# Fitting a helical minibinder to a TetR/AcrR family regulator

The target is a TetR/AcrR family transcriptional regulator C-terminal domain-containing protein from Rhizobium leguminosarum: MDPLETLVHVAPILLSMLLGDKAISLNRAAAADESGELGATIAAAGRDSVFPLIEKMIGRGLETAALAAPPAGVAAEWFLSLLIGDLQIRRVNRTLPEPSDENIRARAAAAMSAFGKLCGA

The starting minibinder has 94 residues: SEEEIRIKEDELELLEKFLDYFRNARRFLKSQKRRVKKEERRERRRGDRRIRRRLRREIEQLERLIELIDELIEEVEEMMAKIEELMEELEEKE

Computed backbone of the complex, before any changes:
Amino acid sequence: MDPLETLVHVAPILLSMLLGDKAISLNRAAAADESGELGATIAAAGRDSVFPLIEKMIGRGLETAALAAPPAGVAAEWFLSLLIGDLQIRRVNRTLPEPSDENIRARAAAAMSAFGKLCGA
Amino acid sequence: SEEEIRIKEDELELLEKFLDYFRNARRFLKSQKRRVKKEERRERRRGDRRIRRRLRREIEQLERLIELIDELIEEVEEMMAKIEELMEELEEKE
Repeated sequence: MDPLETLVHVAPILLSMLLGDKAISLNRAAAADESGELGATIAAAGRDSVFPLIEKMIGRGLETAALAAPPAGVAAEWFLSLLIGDLQIRRVNRTLPEPSDENIRARAAAAMSAFGKLCGA
Repeated sequence: SEEEIRIKEDELELLEKFLDYFRNARRFLKSQKRRVKKEERRERRRGDRRIRRRLRREIEQLERLIELIDELIEEVEEMMAKIEELMEELEEKE
């Protein structure tokens, strides 16, 4: 079994949740909130909840595979950078339309291929 | 299989984090709507139409965002329910 298989399944879900019209509208509203509270709520959920979950999944997979890779936190930063890139910014700025399911899957697959190479897989 | 169940558990855990995120955002937006409604009522006594019109537009924007988040919550809950059903089927194959 591929030790990073869970990421193959989680990546398109994550990307879809981040890039959909409704989530992007929420991010635009957070940017406009002068109190900063909505933005802080969003950042806390991302940084305090989703990122550690991805780190846990990566750490588990790297240990199972005995791969020569950086600490799980660094690997998680690599994975998310490859997956997300500047897509959220482009969505917020209206320079990228809402991606299709095919676009999401293709992006996630490309990110997983690159991430596997970085981890020595 | 055990791996298939593990993957579904990971998917559910991710979706649970998004569900909490949307619920917290909804709570904040509802609190903001209450504050703006109280301010709009106070401005009725002063009679300043420009301020009252701005506040009512803000209320409408907040209501739209809350509706949007409710839709997102429903979408996530539906996805989670489908995954839970699949997990039950996998577990029955023990």

The site is mostly helical. Target I13, L14, M17, L18, V50 and L53 form a hydrophobic patch, which continues toward L26, A29, L38 and I42 and is bordered by the charges of K22, E37, K56 and R60. The binder lays its first helix along this surface, while its second covers the stretch from target K22 to A29. All structures here are predictions, and each effect on binding is inferred from how a model scores the interface rather than measured.

## Along the first helix

E3→F + M79→L leaves predicted affinity about where it was. Phenylalanine rests against target M1 just as glutamate did. On the second helix, the methionine only grazed target I13 and M17, and leucine makes no consistent contact. The starting design remains the running best.

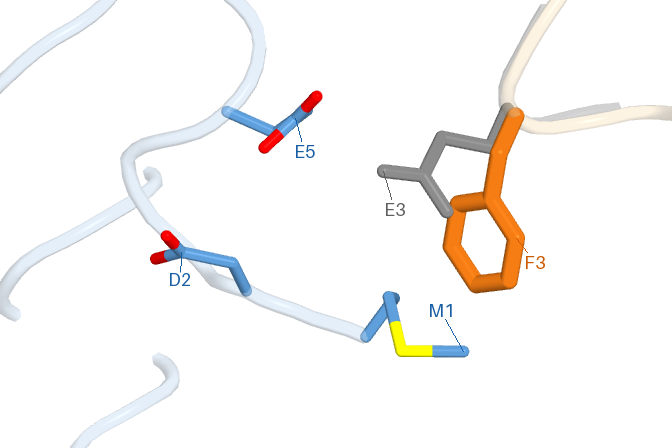
E3→F beside target M1, D2 and E5, with the old side chain gray, the new one orange and target residues blue. These views use one predicted model apiece and draw its polar contacts as dashes; the description keeps to bonds found in a majority of the models.

With L14→W, computed binding goes down sharply. The leucine sits among target I13, L14, V50 and L53, and with tryptophan there the complex has no reliable predicted arrangement. The indole is probably too large for this space, and the mutation is dropped.

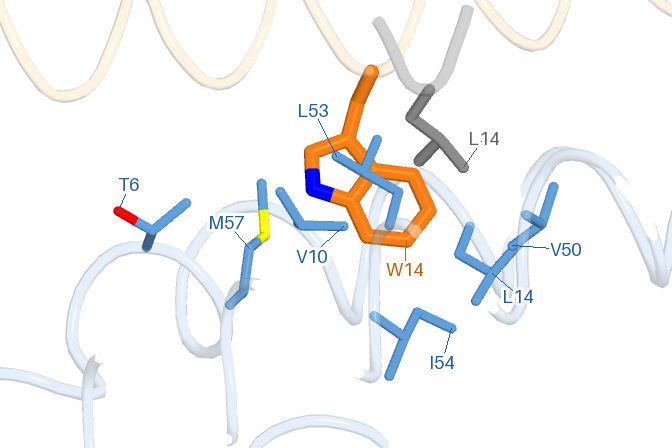
L14→W among target V10, L14, V50, L53 and I54.

D10→Q is expected to hurt. The aspartate hydrogen-bonds to target T6, forms a salt bridge with R60 and touches M57. Glutamine stays against T6 and M57 but makes neither polar interaction, which suggests that the short, charged carboxylate matters. D10 stays.

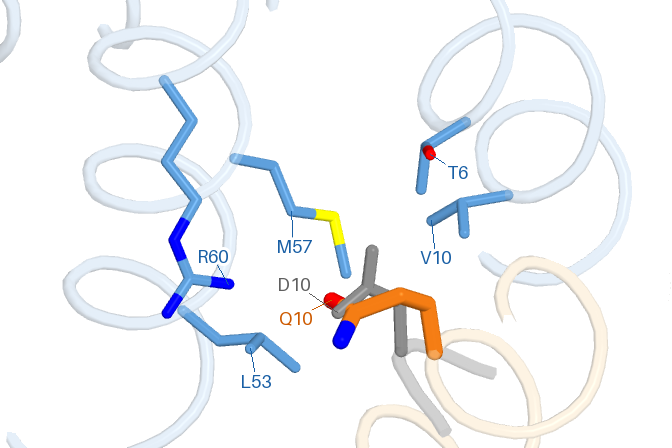
D10→Q with target T6, M57 and R60.

F28→N gives a better predicted binder. The phenylalanine lay against target E37 and L38, whereas asparagine merely brushes T41. Meanwhile binder Y21 gains a hydrogen bond to the backbone of target I42, and binder F22 and L29 reach target M17 and T41, respectively, though some contacts earlier in the helix fade. Removing a bulky ring beside an acidic residue may let the helix settle better. This design becomes the running best.

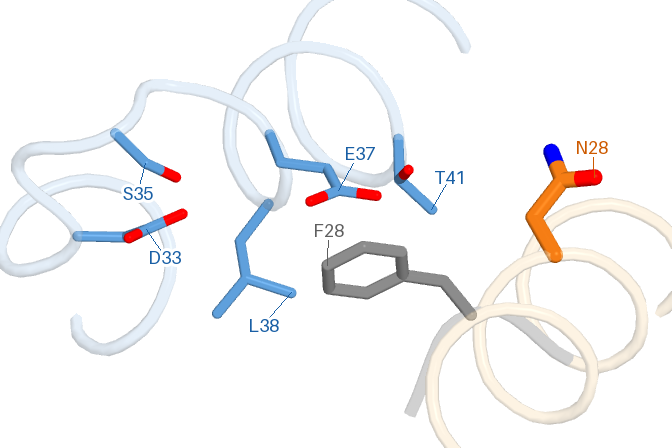
F28→N near target E37, L38 and T41.

Predicted affinity decreases steeply with E11→P. The glutamate leaned on target I13, but the proline meets L53 in a repositioned binder. The hydrogen bond from binder D10 to target T6 disappears, and the second helix moves onto target M1, H9 and I13. Proline lacks the amide hydrogen that a helix needs, so a disturbed backbone is the likely cause, and it is not kept.

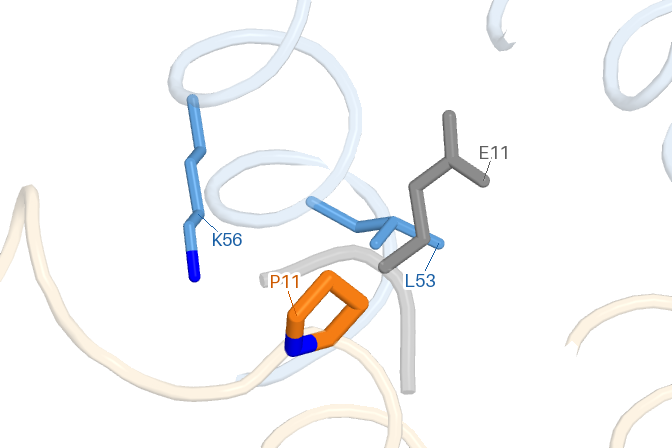
E11→P near target L53 and K56, with the old binder laid onto the new pose.

E3→R scores level with the running best. Arginine keeps the contact with target M1 and adds a salt bridge to E5. An ion pair at the end of the interface may be worth little in competition with water, so E3 remains.

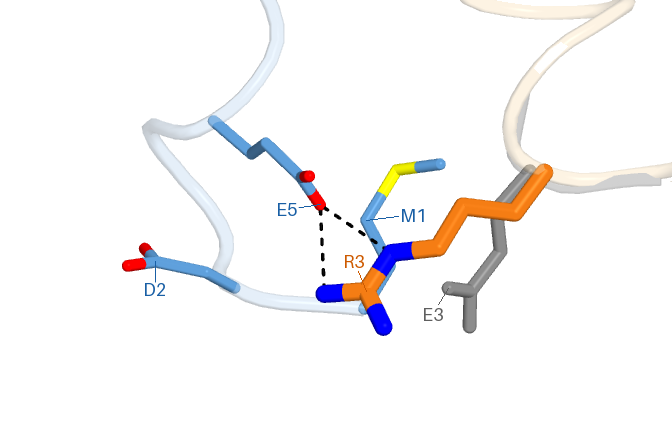
E3→R beside target M1, D2 and E5.

N28→D also makes no appreciable difference to computed binding. Both side chains just skim target T41. Binder Q32 picks up a hydrogen bond to that threonine, while binder F18 loses target L18. Position 28 appears to accept either small polar residue, and asparagine is retained.

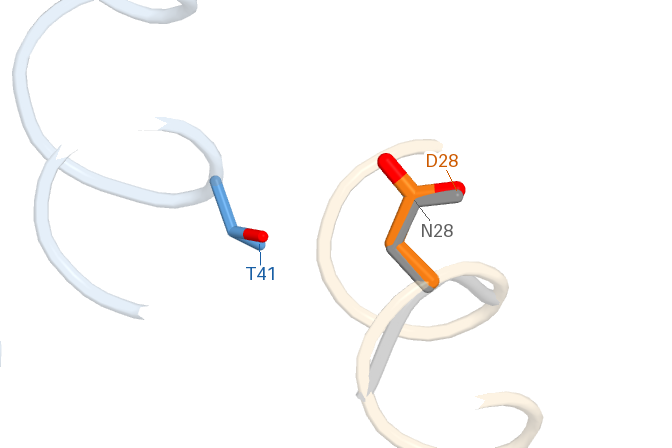
N28→D next to target T41.

## Across both helices

E11→Y + L72→Q is inferior by the score and is set aside. Tyrosine keeps the glutamate's contact with target I13, yet binder L14 and L15 both lose that residue, and the D10 hydrogen bond to target T6 goes. On the second helix, leucine spanned target K22 and L26, while glutamine touches only K22. Either mutation could be responsible.

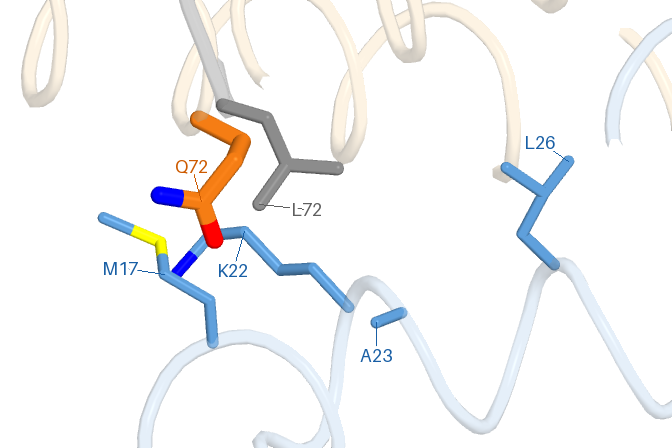
L72→Q with target K22, A23 and L26.

For I7→L, predicted affinity holds steady. In the running best, isoleucine touches target H9, and leucine extends to E5 and T6 as well. More contact with this polar edge brings no evident benefit, so I7 stays.

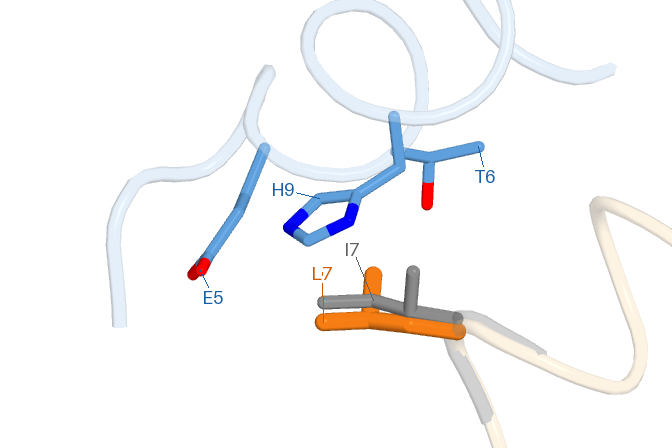
I7→L against target E5, T6 and H9.

E13→W makes a much poorer predicted binder. The glutamate lies along target L53 and pairs with K56. Tryptophan covers L53 and M57 but gives up the salt bridge, and binder D10 loses its hydrogen bond to target T6. Lost charge pairing and added bulk could both contribute, and the glutamate is kept.

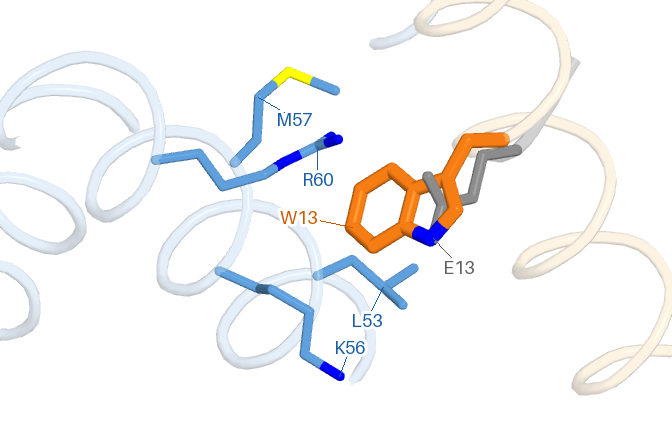
E13→W with target L53, K56, M57 and R60.

E71→S is expected neither to help nor to hurt. Serine preserves the contact with target K22 and adds a hydrogen bond to it. The glutamate made no salt bridge there, which may be why its charge is dispensable. The running best is unchanged.

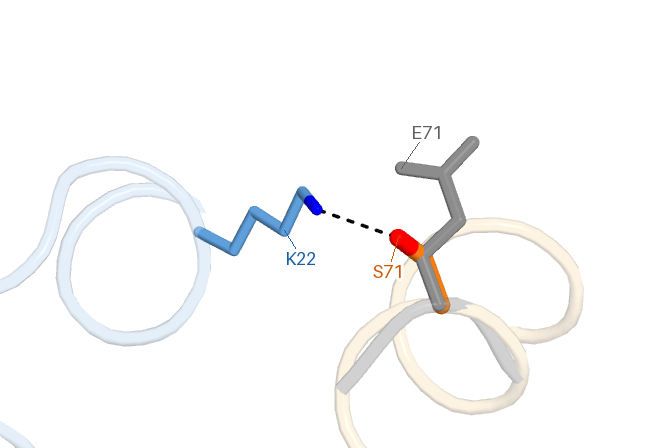
E71→S beside target K22.

## Around target L26 and L38, and the neighbouring patch

Computed binding hardly moves with Q32→L + L62→Y. The glutamine rested on target E37, and leucine only glances off E37, L38 and T41. At binder position 62, tyrosine turns a marginal touch on target L38 into a firmer one. The effects may be small or may cancel, and neither mutation is carried forward.

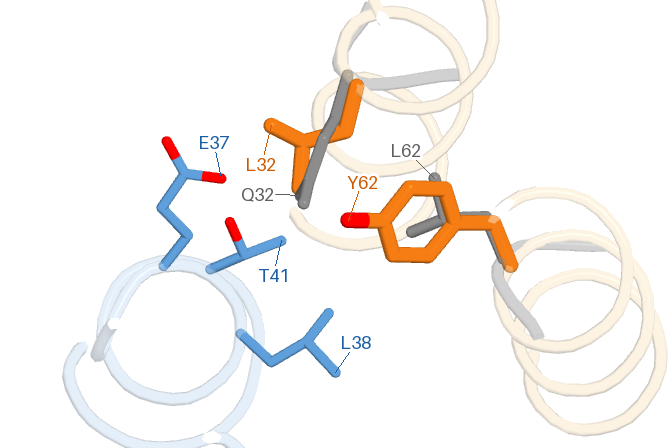
Q32→L + L62→Y near target E37, L38 and T41.

Q32→S + L72→D lowers predicted affinity and is discarded. Serine lets go of target E37. Aspartate remains beside target K22, without a salt bridge, and loses L26. Binder Y21 also loses its hydrogen bond to the backbone of target I42. Both polar replacements of L72 give up target L26 in poorer designs, which points to a hydrophobic preference, although neither was tested alone.

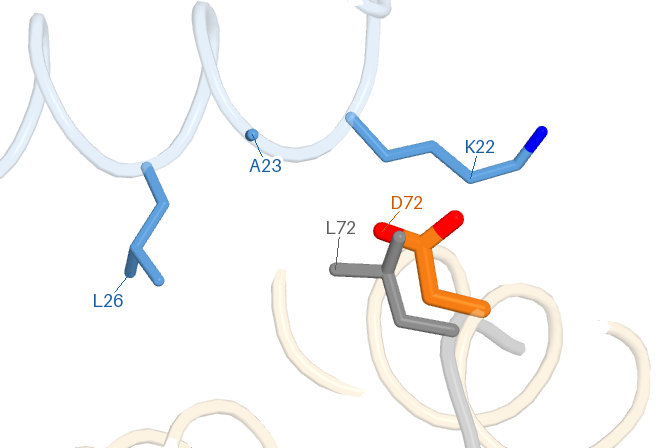
L72→D with target K22, A23 and L26.

L14→F + A25→L is far inferior by the score, so the running best stands. Phenylalanine keeps the leucine's partners and reaches further, to target V10 and I54. At position 25, where alanine scarcely met target T41, leucine presses against T41 and I42. However, binder D10, L15 and F18 lose target M57, I13 and L18, respectively. The larger side chains may prop the helix away from the surface. That fits the tryptophan result at position 14, but A25→L could share the blame.

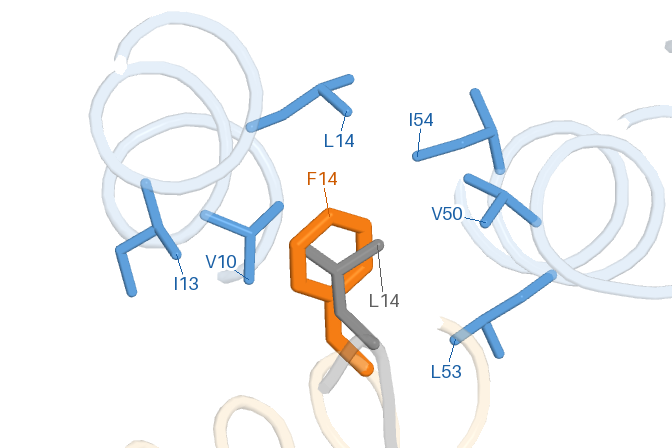
L14→F among target V10, I13, L14, V50, L53 and I54.

E3→T + L65→F is expected to hurt. Threonine keeps only a faint contact with target M1. Phenylalanine retains the leucine's partners, target L26, A29 and L38, and adds A30 and I42. Yet the salt bridges from binder D10 to target R60 and from binder R35 to target E37 break, and binder L68 leaves target K22. Given the tolerance seen at position 3, the ring is the likelier cause, though this is not isolated. Both mutations are dropped.

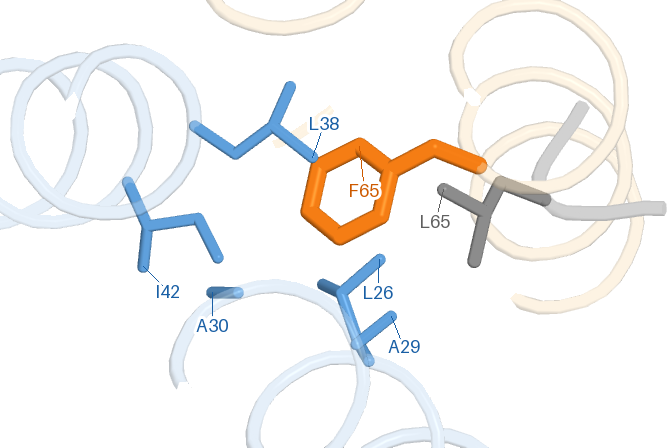
L65→F with target L26, A29, A30, L38 and I42.

With L15→A + L65→F, computed binding goes down a long way, and this pair is dropped too. Alanine cannot reach target I13 as leucine did. The phenylalanine makes the same contacts as before, and again binder R35 and L68 lose target E37 and K22. The deeper fall suggests that L15 supplies useful hydrophobic cover, but the comparison is indirect.

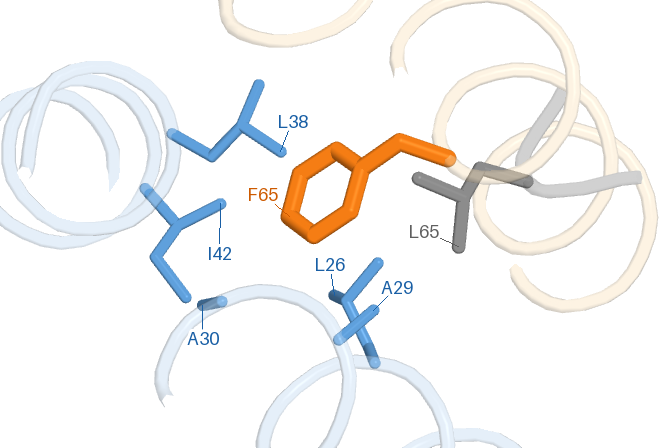
L65→F, in the design with L15→A, among target L26, A29, A30, L38 and I42.

Predicted affinity increases with F22→Y + L29→T. The ring at position 22 moves from target M17 to L26, and threonine just grazes target L38 where leucine leaned on T41. Binder L15 shifts from target I13 to M17. Binder Y21 gains target L26 while losing its hydrogen bond to the I42 backbone, and binder N28 now hydrogen-bonds to target E37. The gain may come from this reseating of the helix, and neither mutation can be credited alone. Both enter the running best.

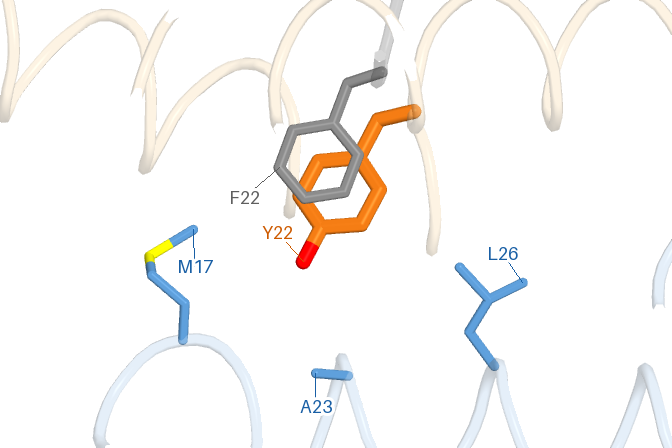
F22→Y with target M17, A23 and L26.

E3→R + I69→V is on a par with that design by the score and is not adopted. Arginine again adds a salt bridge to target E5 while staying on M1. The shorter valine nearly loses the isoleucine's contact with target L26, perhaps tolerably because several other binder residues cover it.

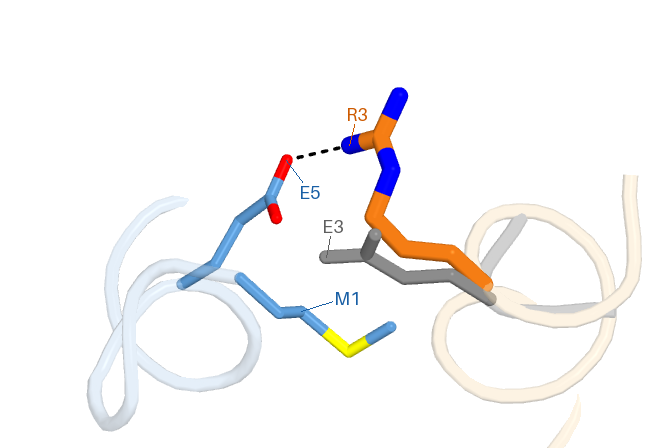
E3→R beside target M1 and E5.

## What the target wants

The best design overall carries F22→Y + F28→N + L29→T. It is a better predicted binder than the start, and its interface is modelled with confidence: SEEEIRIKEDELELLEKFLDYYRNARRNTKSQKRRVKKEERRERRRGDRRIRRRLRREIEQLERLIELIDELIEEVEEMMAKIEELMEELEEKE

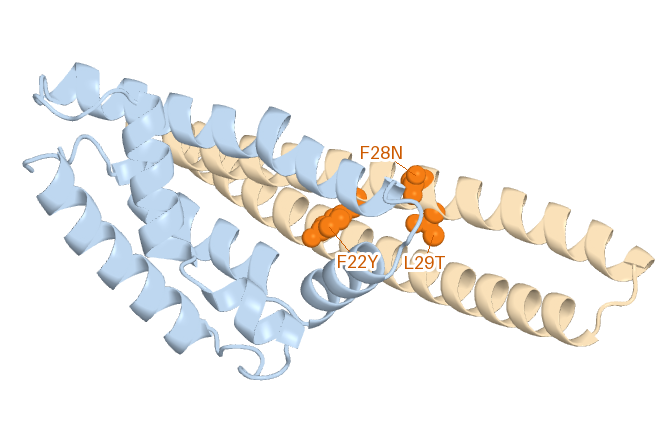
The final complex, with the target pale blue, the binder pale orange and side chains that differ from the start as orange spheres.

The predictions favor a hydrophobic centre of the right size. Leucine suits binder position 14, against target I13, L14 and L53, and probably positions 15, 65 and 72. Binder F18 lies on target L14, M17 and L18, and binder Y21 on target L26, I42 and A45, although neither was mutated.

At the border, the predictions favor acidic side chains at binder positions 10 and 13, facing target R60 and K56. Near target E37 and T41, they favor a small polar residue at position 28, with tyrosine at 22 and threonine at 29 supported as a pair. Positions 3, 7 and 71 look permissive.

The changes to avoid are proline at position 11, tryptophan at 13 or 14, and neutral glutamine at 10. Paired mutations also argue against phenylalanine at 14 or 65, alanine at 15 and polar residues at 72. On this surface, a larger side chain often gains contacts of its own while the rest of the modelled interface loses them.